# Remodelling a nanobody interface on an HhH-GPD domain

The target was an HhH-GPD domain-containing protein, a fold best known from DNA repair glycosylases. The binder was a nanobody of 115 residues. Both chains are numbered sequentially as shown.

Target sequence: MLHWFSVDHNDFTKMAAKYGPKLRSALLALPGVGEETADSLLVYVFDQPAFIADKYARNLFSFLGYRRIDTYAKLKRRIKLPANFDDRDAQEFHGLIDEFGKQCKTREQFQKSFLASFSLKNSD

Starting nanobody: QVQLQESGGGLVQAGGSLRLSCAVSGINRYFNNGYWYRQAPGKQRELVAIILIIGIALYADSAKGRFTISRDNTKNTVYLQMDNLKPEDTAVYYCNANYRGRGYWGQGTQVTVSS

A model of the two together, with the target as the first chain:
């Protein structure tokens, strides 16, 4: 895994082109690379779009009323990315969730946040 | 450069409906998250609805069930459909959007709901 990160940006671009749609599967095949790490590598290293369904995202959506999203895969399946969503959109969205999540790790902290009075139109 | 322009405000009777639009220009991609705020006379500006880039909408309690936020990425436009309007919904409504790590504001559109 560490030697993947020793290459420069041009090598990452070539690797992304080589694997194409199989890049995520290739990353997941590396020892010690789970779904969150693979999606983070896609977004921040390989300039590819992905939704990073990390703990901050799972906490936020759970507080907002999403049910049965207690694992990375369960939340990721619930989220559909819009057409033309790119790596910069993914980085910005992930950053916004991370910024909020650092302040709201518990339901008690969420209840003090600006989102406490917000909900989905129809909570599941 | 980046500009947000609200439209669709006006005077409406209680129980009526309005659809606000916010066109985002000066960008070469679509915006990230979109937001509608409002500010009634003498009150602080409050967030009423959020539309995430992933298409999920969130609503303040005061708007839930009556307002619908949506987006059209082909037109770079965010919408607020407001139904069953009440006099307490009278406010200047402001659009806000995230783009490239910054937030941008429109100039606002007046909504007036008469009893």
């Amino acid at each position: 895994m560490l030697h993947w990160f020793s290459v420069d940006h041009n090598d990452f671009t070539k690797m992304a082109a080589k694997y194409g749609p199989k890049l995520r599967s290739a990353l997941l095949a590396l020892p010690g690379v789970g779904e969150e790490t693979a999606d983070s590598l896609l977004v921040y290293v390989f300039d590819q779009p992905a939704f990073i369904a990390d703990k901050y995202a799972r906490n936020l959506f759970s507080f907002l009323g999403y049910r049965r999203i207690d694992t990375y895969a369960k939340l990721k399946r619930r989220i559909k990315l819009p057409a033309n969503f790119d790596d910069r959109d993914a980085q910005e969205f992930h950053g916004l969730i991370d910024e909020f999540g650092k302040q709201c790790k518990t339901r008690e902290q969420f209840q003090k946040s600006f989102l406490a009075s917000f909900s989905l139109k129809n909570s599941d | 450069q980046v500009q947000l322009q609200e439209s669709g405000g006006g005077l409406v009777q209680a129980g009526g409906s309005l659809r606000l639009s916010c066109a985002v220009s000066g960008i070469n991609r679509y915006f990230n998250n979109g937001y509608w705020y409002r500010q009634a006379p003498g009150k602080q500006r409050e967030l009423v609805a959020i539309i995430l880039i992933i298409g999920i909408a969130l609503y303040a309690d005061s708007a839930k069930g009556r307002f619908t936020i949506s987006r059209d990425n082909t037109k770079n436009t965010v919408y607020l459909q407001m139904d069953n309007l009440k006099p307490e919904d009278t406010a200047v409504y402001y659009c806000n959007a995230n783009y490239r790590g910054r937030g941008y504001w429109g100039q606002g559109t007046q909504v007036t709901v008469s009893s």

The starting design sat against two neighbouring parts of the target. One was a mixed surface of helix and loop, where acidic residues (Asp86, Asp89, Glu92) lay close to apolar ones (Phe61, Leu64, Phe93). The other was a strand running through Phe118, Ser119 and Leu120. From CDR1, the binder's Arg29 formed salt bridges with target Asp86 and Asp89, while Tyr30 and Asn32 hydrogen-bonded to the target's backbone. CDR2 supplied most of the apolar contact: Ile50, Leu52, Ile53, Ile54, Ile56 and Leu58 lay against target residues such as Phe61, Phe93 and Phe118. From CDR3, the backbone of Arg100 and Gly101 hydrogen-bonded to Glu92. The structures and rankings described here were all computed; no binding was measured.

Each mutant was built on the running best, which at the outset was the starting design.

1. Asn32→Leu + Asn98→Asp, in CDR1 and CDR3. This mutant's engagement with the target likely strengthened, by a clear margin, and it became the running best. Asn32 had hydrogen-bonded to the backbone of target Asp89 and rested on Glu92; Leu32 kept only the contact with Glu92. Asn98 had grazed Glu92 and Leu96, and Asp98 grazed Leu96 alone. Nearby, Tyr30 lost a hydrogen bond to the backbone of Ala83, and two CDR2 contacts disappeared. The listed contacts therefore do not explain the gain, and the two changes cannot be credited separately.

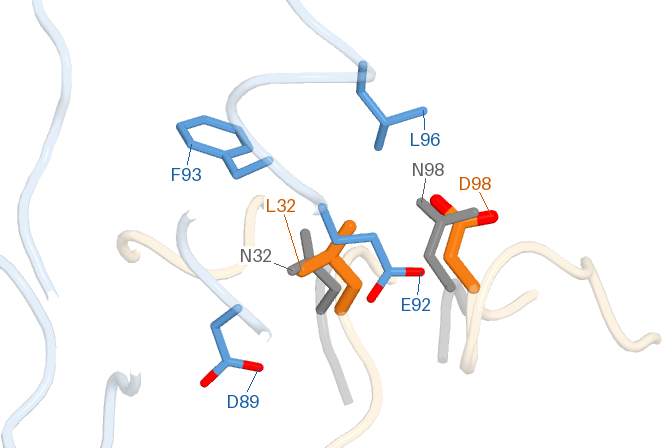
Asn32→Leu and Asn98→Asp, with the old side chains in gray, the new ones in orange and target residues Asp89, Glu92, Phe93 and Leu96 in blue. Each close-up shows one of several predicted models, with close polar atoms joined by dashes; the text counts only contacts that most of the models share.

2. Leu58→Tyr, in CDR2. The way I see it, this change was a loss for binding, and a large one by prediction; the running best stood. Leu58 had lain against target Leu64, Phe118 and Leu120, a wholly apolar group. The model could not place Tyr58 with confidence, so no replacement contacts can be described. A likely reason is that a larger side chain with a polar hydroxyl suited this greasy site poorly.

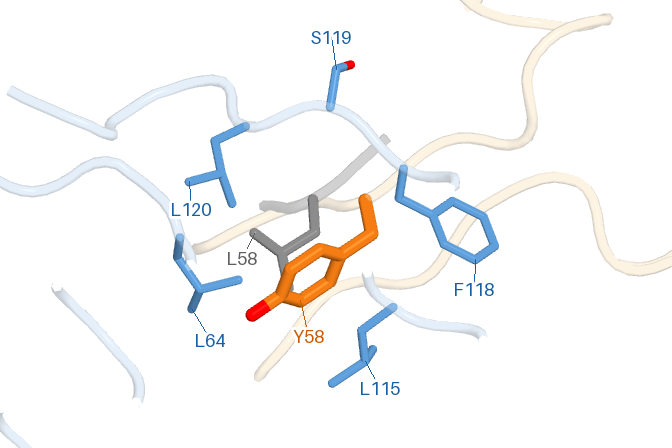
Leu58→Tyr beside target residues Leu64, Leu115, Phe118, Ser119 and Leu120.

3. Tyr30→Trp, in CDR1. The mutant's predicted affinity roughly matched that of the running best, which was kept. Tyr30 had hydrogen-bonded to target Asn84 and stacked against it. Trp30 gave up the hydrogen bond, stayed against Asn84 and added contact with Pro82. The extra apolar contact may have offset the lost polar one.

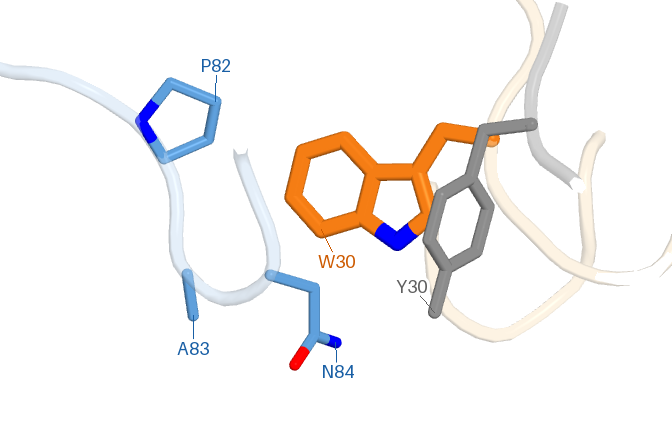
Tyr30→Trp beside target residues Pro82, Ala83 and Asn84.

4. Leu58→Asn, in CDR2. Binding after this change was predicted to be much worse than that of the running best, so Leu58 stayed. The original side chain touched target Leu64, Phe118 and Leu120, whereas Asn58 had no reliably modelled position. Asparagine is polar and offers little to three apolar neighbours, which probably contributed to the loss.

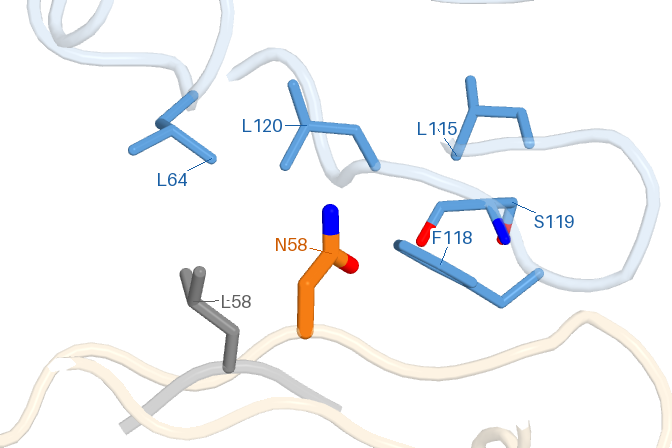
Leu58→Asn beside target residues Leu64, Leu115, Phe118, Ser119 and Leu120.

5. Ala57→Glu, in CDR2. This mutant's engagement with the target likely intensified, and by a wide margin; it became the running best. Ala57 had made only light contact with target Ser119, Leu120 and Lys121. Glu57 lay against Lys121 and formed a salt bridge with it, alongside a hydrogen bond between the two backbones. Elsewhere, Leu52 regained contact with Phe61 and Ile56 reached Tyr66, though Arg29 now sat near the like-charged Arg88. The simplest inference is that a negative charge suited the lysine facing it.

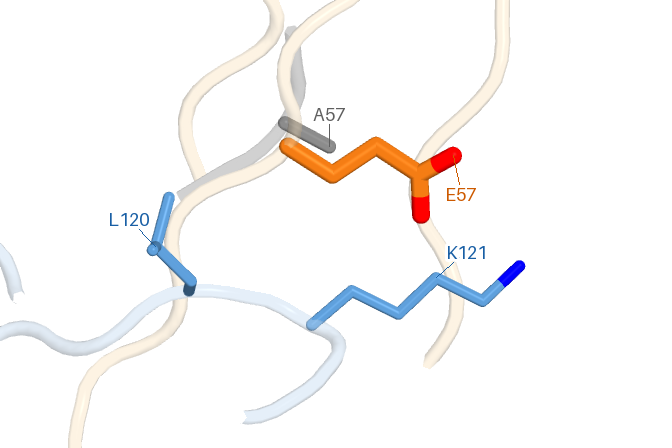
Ala57→Glu beside target residues Leu120 and Lys121.

6. Leu52→Tyr + Arg100→Lys, in CDR2 and CDR3. The way I see it, this pair was a loss for binding, predicted to be large, and neither change was kept. Leu52 had rested on target Phe61 and Phe93. Arg100 had formed a salt bridge with Glu92 and lain against Arg88, despite their like charges. Neither new side chain could be placed confidently, and the mutant does not show which change did more harm.

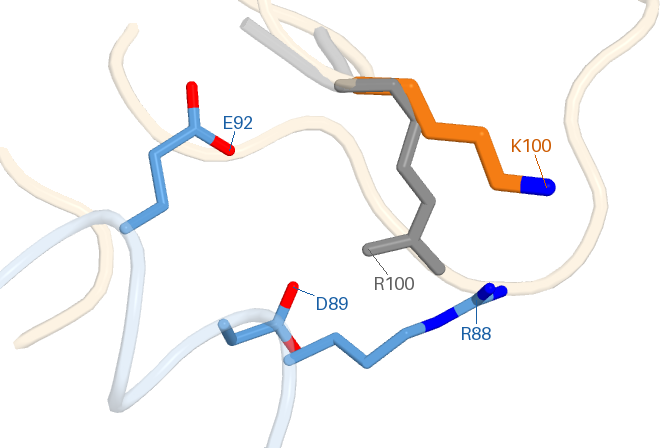
Arg100→Lys, from the mutant that also carried Leu52→Tyr, beside target residues Arg88, Asp89 and Glu92.

7. Asn33→Tyr, in CDR1. Predicted affinity decreased sharply relative to the running best, which was retained. Asn33 had only skimmed target Phe93 and Leu96, while Tyr33 lay firmly against both. Yet the binder's Leu52 lost its contact with Phe61. The larger ring may have gained its own contacts at the expense of its neighbour's.

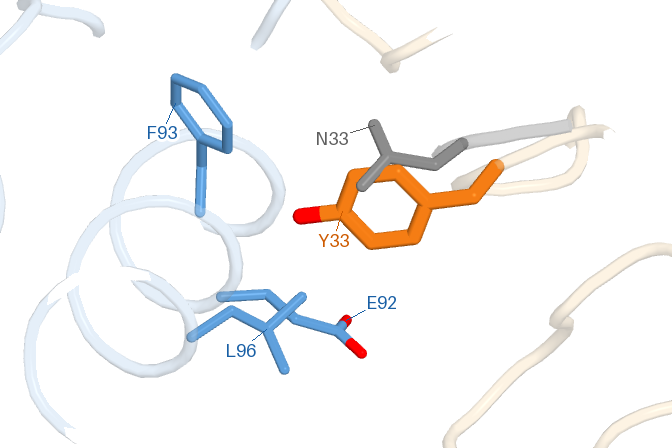
Asn33→Tyr beside target residues Glu92, Phe93 and Leu96.

8. Leu52→Ile + Gly101→Ala, in CDR2 and CDR3. Binding after these changes was expected to be worse than that of the running best, which remained in place. Leu52 had touched both Phe61 and Phe93 on the target; Ile52 kept only Phe93. Residue 101 made the same slight contact with Glu92 before and after. The lost contact with Phe61 is the visible difference, but the pair was not separated, so Gly101→Ala may also have contributed.

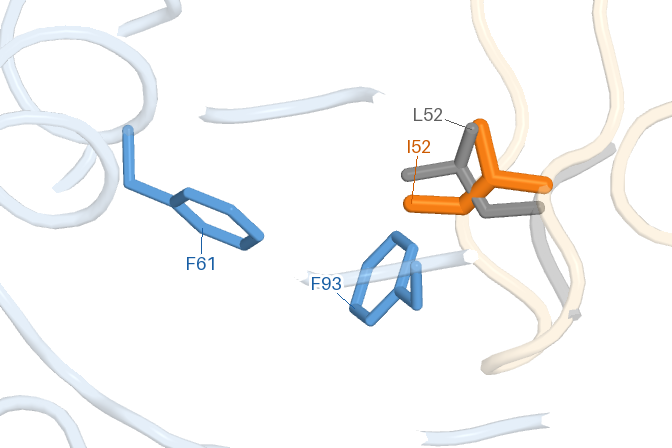
Leu52→Ile, from the mutant that also carried Gly101→Ala, beside target residues Phe61 and Phe93.

9. Ile50→Val + Tyr59→Phe, both in CDR2. This mutant's engagement with the target likely faded, and severely; the running best was unchanged. Ile50 had lain against target Phe118, and the shorter Val50 scarcely reached it. Phe59 kept both the backbone hydrogen bond to Ser119 and the contact with Lys121. Several contacts even appeared elsewhere, including a hydrogen bond from Lys64 to Ser123. The contacts do not account for so large a drop, nor do they divide the blame.

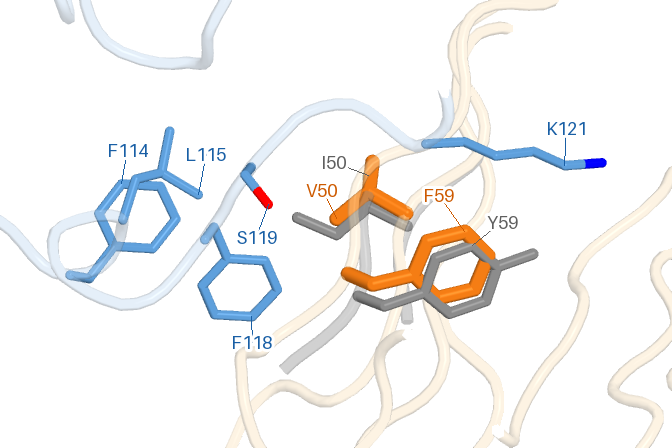
Ile50→Val and Tyr59→Phe beside target residues Phe114, Leu115, Phe118, Ser119 and Lys121.

10. Asn33→Phe, in CDR1. The way I see it, this change was a loss for binding, by a plain margin in the prediction, and Asn33 was kept. Phe33 settled on target Leu96, which Asn33 had only brushed, and Arg29 gained a salt bridge with Glu92. Against that, Leu52 lost Phe61 and Ile53 lost Phe93. As with tyrosine here, added bulk may have disturbed the neighbouring apolar contacts.

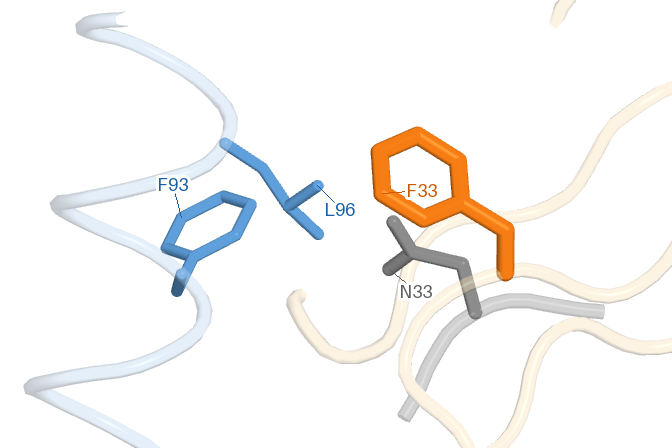
Asn33→Phe beside target residues Phe93 and Leu96.

11. Tyr99→Phe, in CDR3. Predicted affinity increased relative to the running best, clearly though not dramatically, and the mutant took its place. Tyr99 had no steady contact with the target, and Phe99 only grazed Glu92. Elsewhere, Arg29 no longer sat close to the like-charged Arg88. The change removed just one hydroxyl group, and the contacts give no firm reason for the gain.

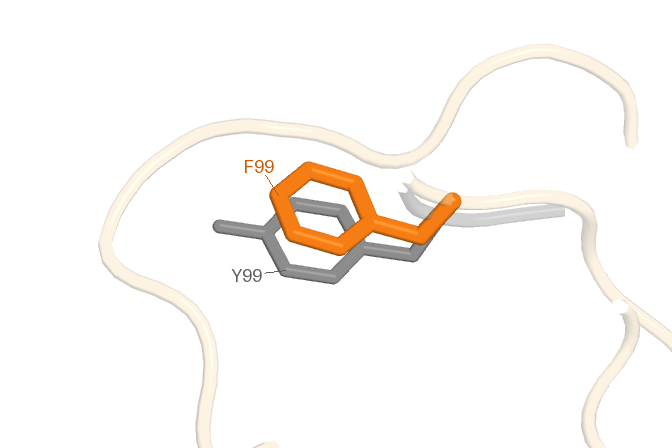
Tyr99→Phe, with no target residue close enough to be drawn.

12. Leu32→Phe + Ile54→Trp, in CDR1 and CDR2. Binding after these changes was predicted to be far worse than that of the running best, which was retained. Leu32 had lain against target Asp89, Glu92 and Leu96, and Ile54 against Ile79 and Phe93. Neither aromatic replacement had a dependable modelled position. Both were much larger than the residues they replaced, which may have made them hard to fit, but their effects cannot be told apart.

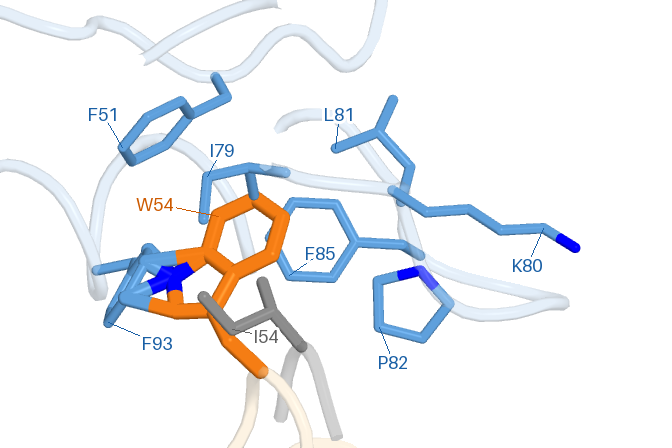
Ile54→Trp, from the mutant that also carried Leu32→Phe, beside target residues Phe51, Ile79, Lys80, Leu81, Pro82, Phe85 and Phe93.

13. Ile56→Asp, in CDR2. This mutant's engagement with the target likely weakened, by a plain margin, and Ile56 stayed. The isoleucine had rested on target Phe61 and Tyr66. Asp56 hydrogen-bonded to Tyr66 and touched Leu120, but lost Phe61. Arg100 also lost its salt bridge with Asp89. A charged side chain was probably a poor substitute for an apolar one in these surroundings.

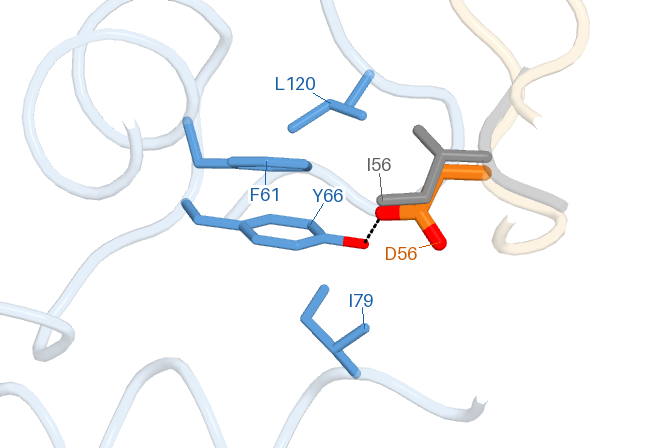
Ile56→Asp beside target residues Phe61, Tyr66, Ile79 and Leu120.

14. Ile50→Val + Arg100→Lys, in CDR2 and CDR3. The way I see it, this pair was a loss for binding, again large by prediction, and it was not carried forward. Val50 made only faint contact with target Phe118. Arg100 had formed salt bridges with Asp89 and Glu92, plus a backbone hydrogen bond to Glu92; Lys100 merely grazed Glu92. Lysine kept the positive charge, so charge alone evidently did not preserve the modelled contacts. How much each change cost remains unknown.

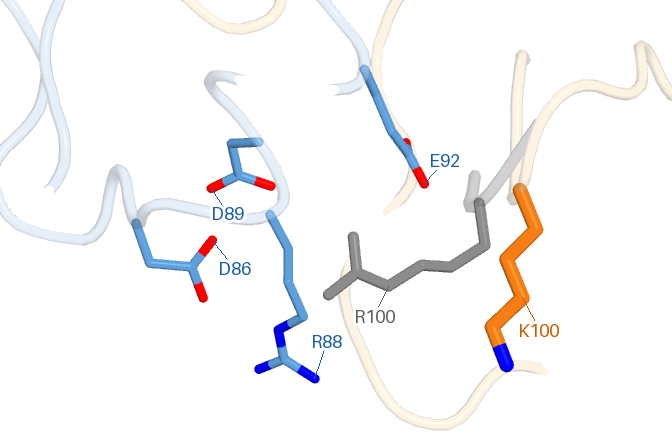
Arg100→Lys, from the mutant that also carried Ile50→Val, beside target residues Asp86, Arg88, Asp89 and Glu92.

15. Leu58→Phe, in CDR2. Predicted affinity decreased heavily relative to the running best, and leucine was retained. Phe58 still lay against target Leu64 and Leu120 and added Ser119, but it lost Phe118. Being apolar was evidently not enough; the larger, flat ring may simply have fitted this site less well than leucine.

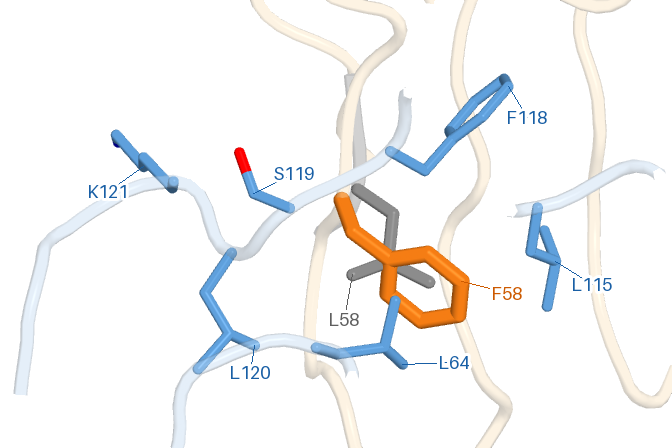
Leu58→Phe beside target residues Leu64, Leu115, Phe118, Ser119, Leu120 and Lys121.

16. Glu57→Tyr, in CDR2. Binding after this change was expected to be much worse than that of the running best, so Glu57 stayed. Tyr57 kept the backbone hydrogen bond to target Lys121 and still lay against it, but the salt bridge was gone. Arg100 also lost its salt bridge with Glu92. The likeliest reason is the loss of the negative charge opposite Lys121.

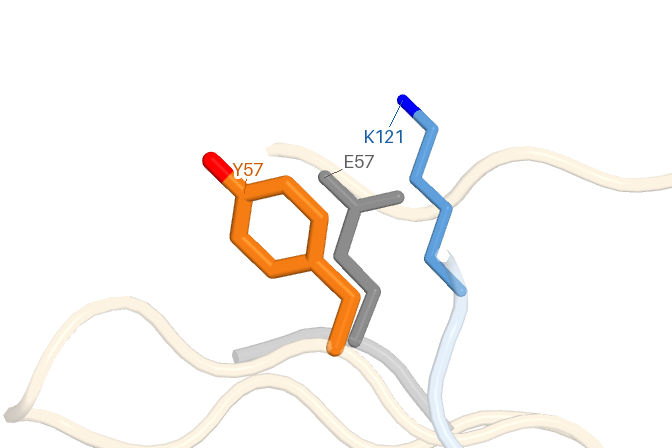
Glu57→Tyr beside target residue Lys121.

17. Leu32→Met, in CDR1. This mutant's engagement with the target likely declined, by a plain margin, and the running best kept Leu32. Met32 held on to target Asp89 and Glu92 but exchanged Leu96 for Phe93. Gly101 gained a backbone hydrogen bond to Glu92, while Leu52 lost Phe93 and Arg100 lost its salt bridge with Glu92. These losses nearby may outweigh the modest exchange at position 32 itself.

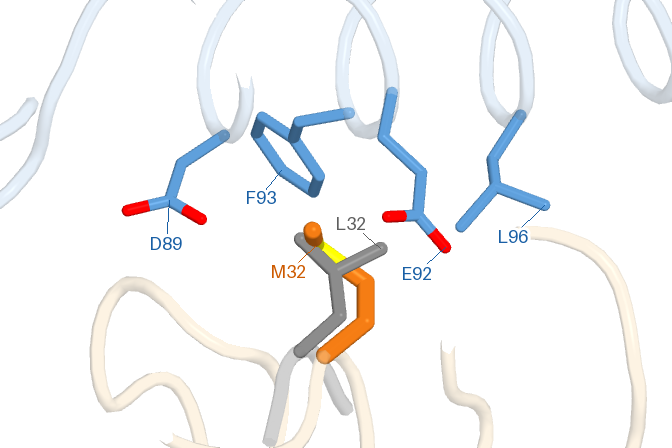
Leu32→Met beside target residues Asp89, Glu92, Phe93 and Leu96.

The overall best was therefore the Tyr99→Phe mutant, which also carried Asn32→Leu, Asn98→Asp and Ala57→Glu. It was predicted to bind far better than the starting design, and its modelled interface was confident.

Final nanobody: QVQLQESGGGLVQAGGSLRLSCAVSGINRYFLNGYWYRQAPGKQRELVAIILIIGIELYADSAKGRFTISRDNTKNTVYLQMDNLKPEDTAVYYCNADFRGRGYWGQGTQVTVSS

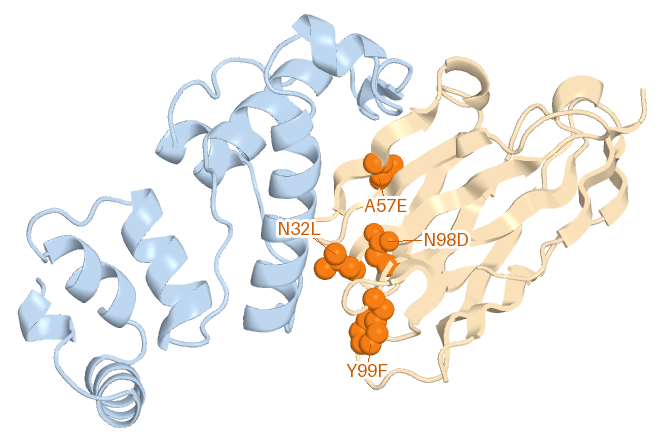
The whole final complex, with the target in pale blue, the binder in pale orange and the side chains that differ from the start as orange spheres.

## What this target wants from a binder

The predictions favored an apolar CDR2 with a negative charge near its end. Position 58 gave the clearest lesson: leucine suited target Leu64, Phe118 and Leu120, while tyrosine, asparagine and phenylalanine each lost heavily on their own. Position 57 called for glutamate opposite Lys121; it far outranked both alanine and tyrosine. At position 56, isoleucine was preferred to aspartate.

Other preferences are less certain. Leucine at 52 and isoleucine at 50 appeared valuable for reaching the target's phenylalanines, but their replacements were tried only in pairs. The same holds for Arg100, which met Asp89 and Glu92; both mutants with lysine there fell far behind, each with a second change. Arg29 made salt bridges with Asp86 and Asp89 but was never varied.

In CDR1, leucine at 32 outranked methionine, although its original gain was shared with Asp98. Asn33 was better left small, since both aromatic replacements lost. Position 30 accepted tyrosine or tryptophan about equally. Phenylalanine was favored over tyrosine at 99, for reasons the contacts leave open.

The predictions advise against bulky or polar side chains at 58, aromatic rings at 33, a negative charge at 56 and the loss of one at 57. They also show that new contacts alone are a poor guide, since several mutants gained some and still ranked lower.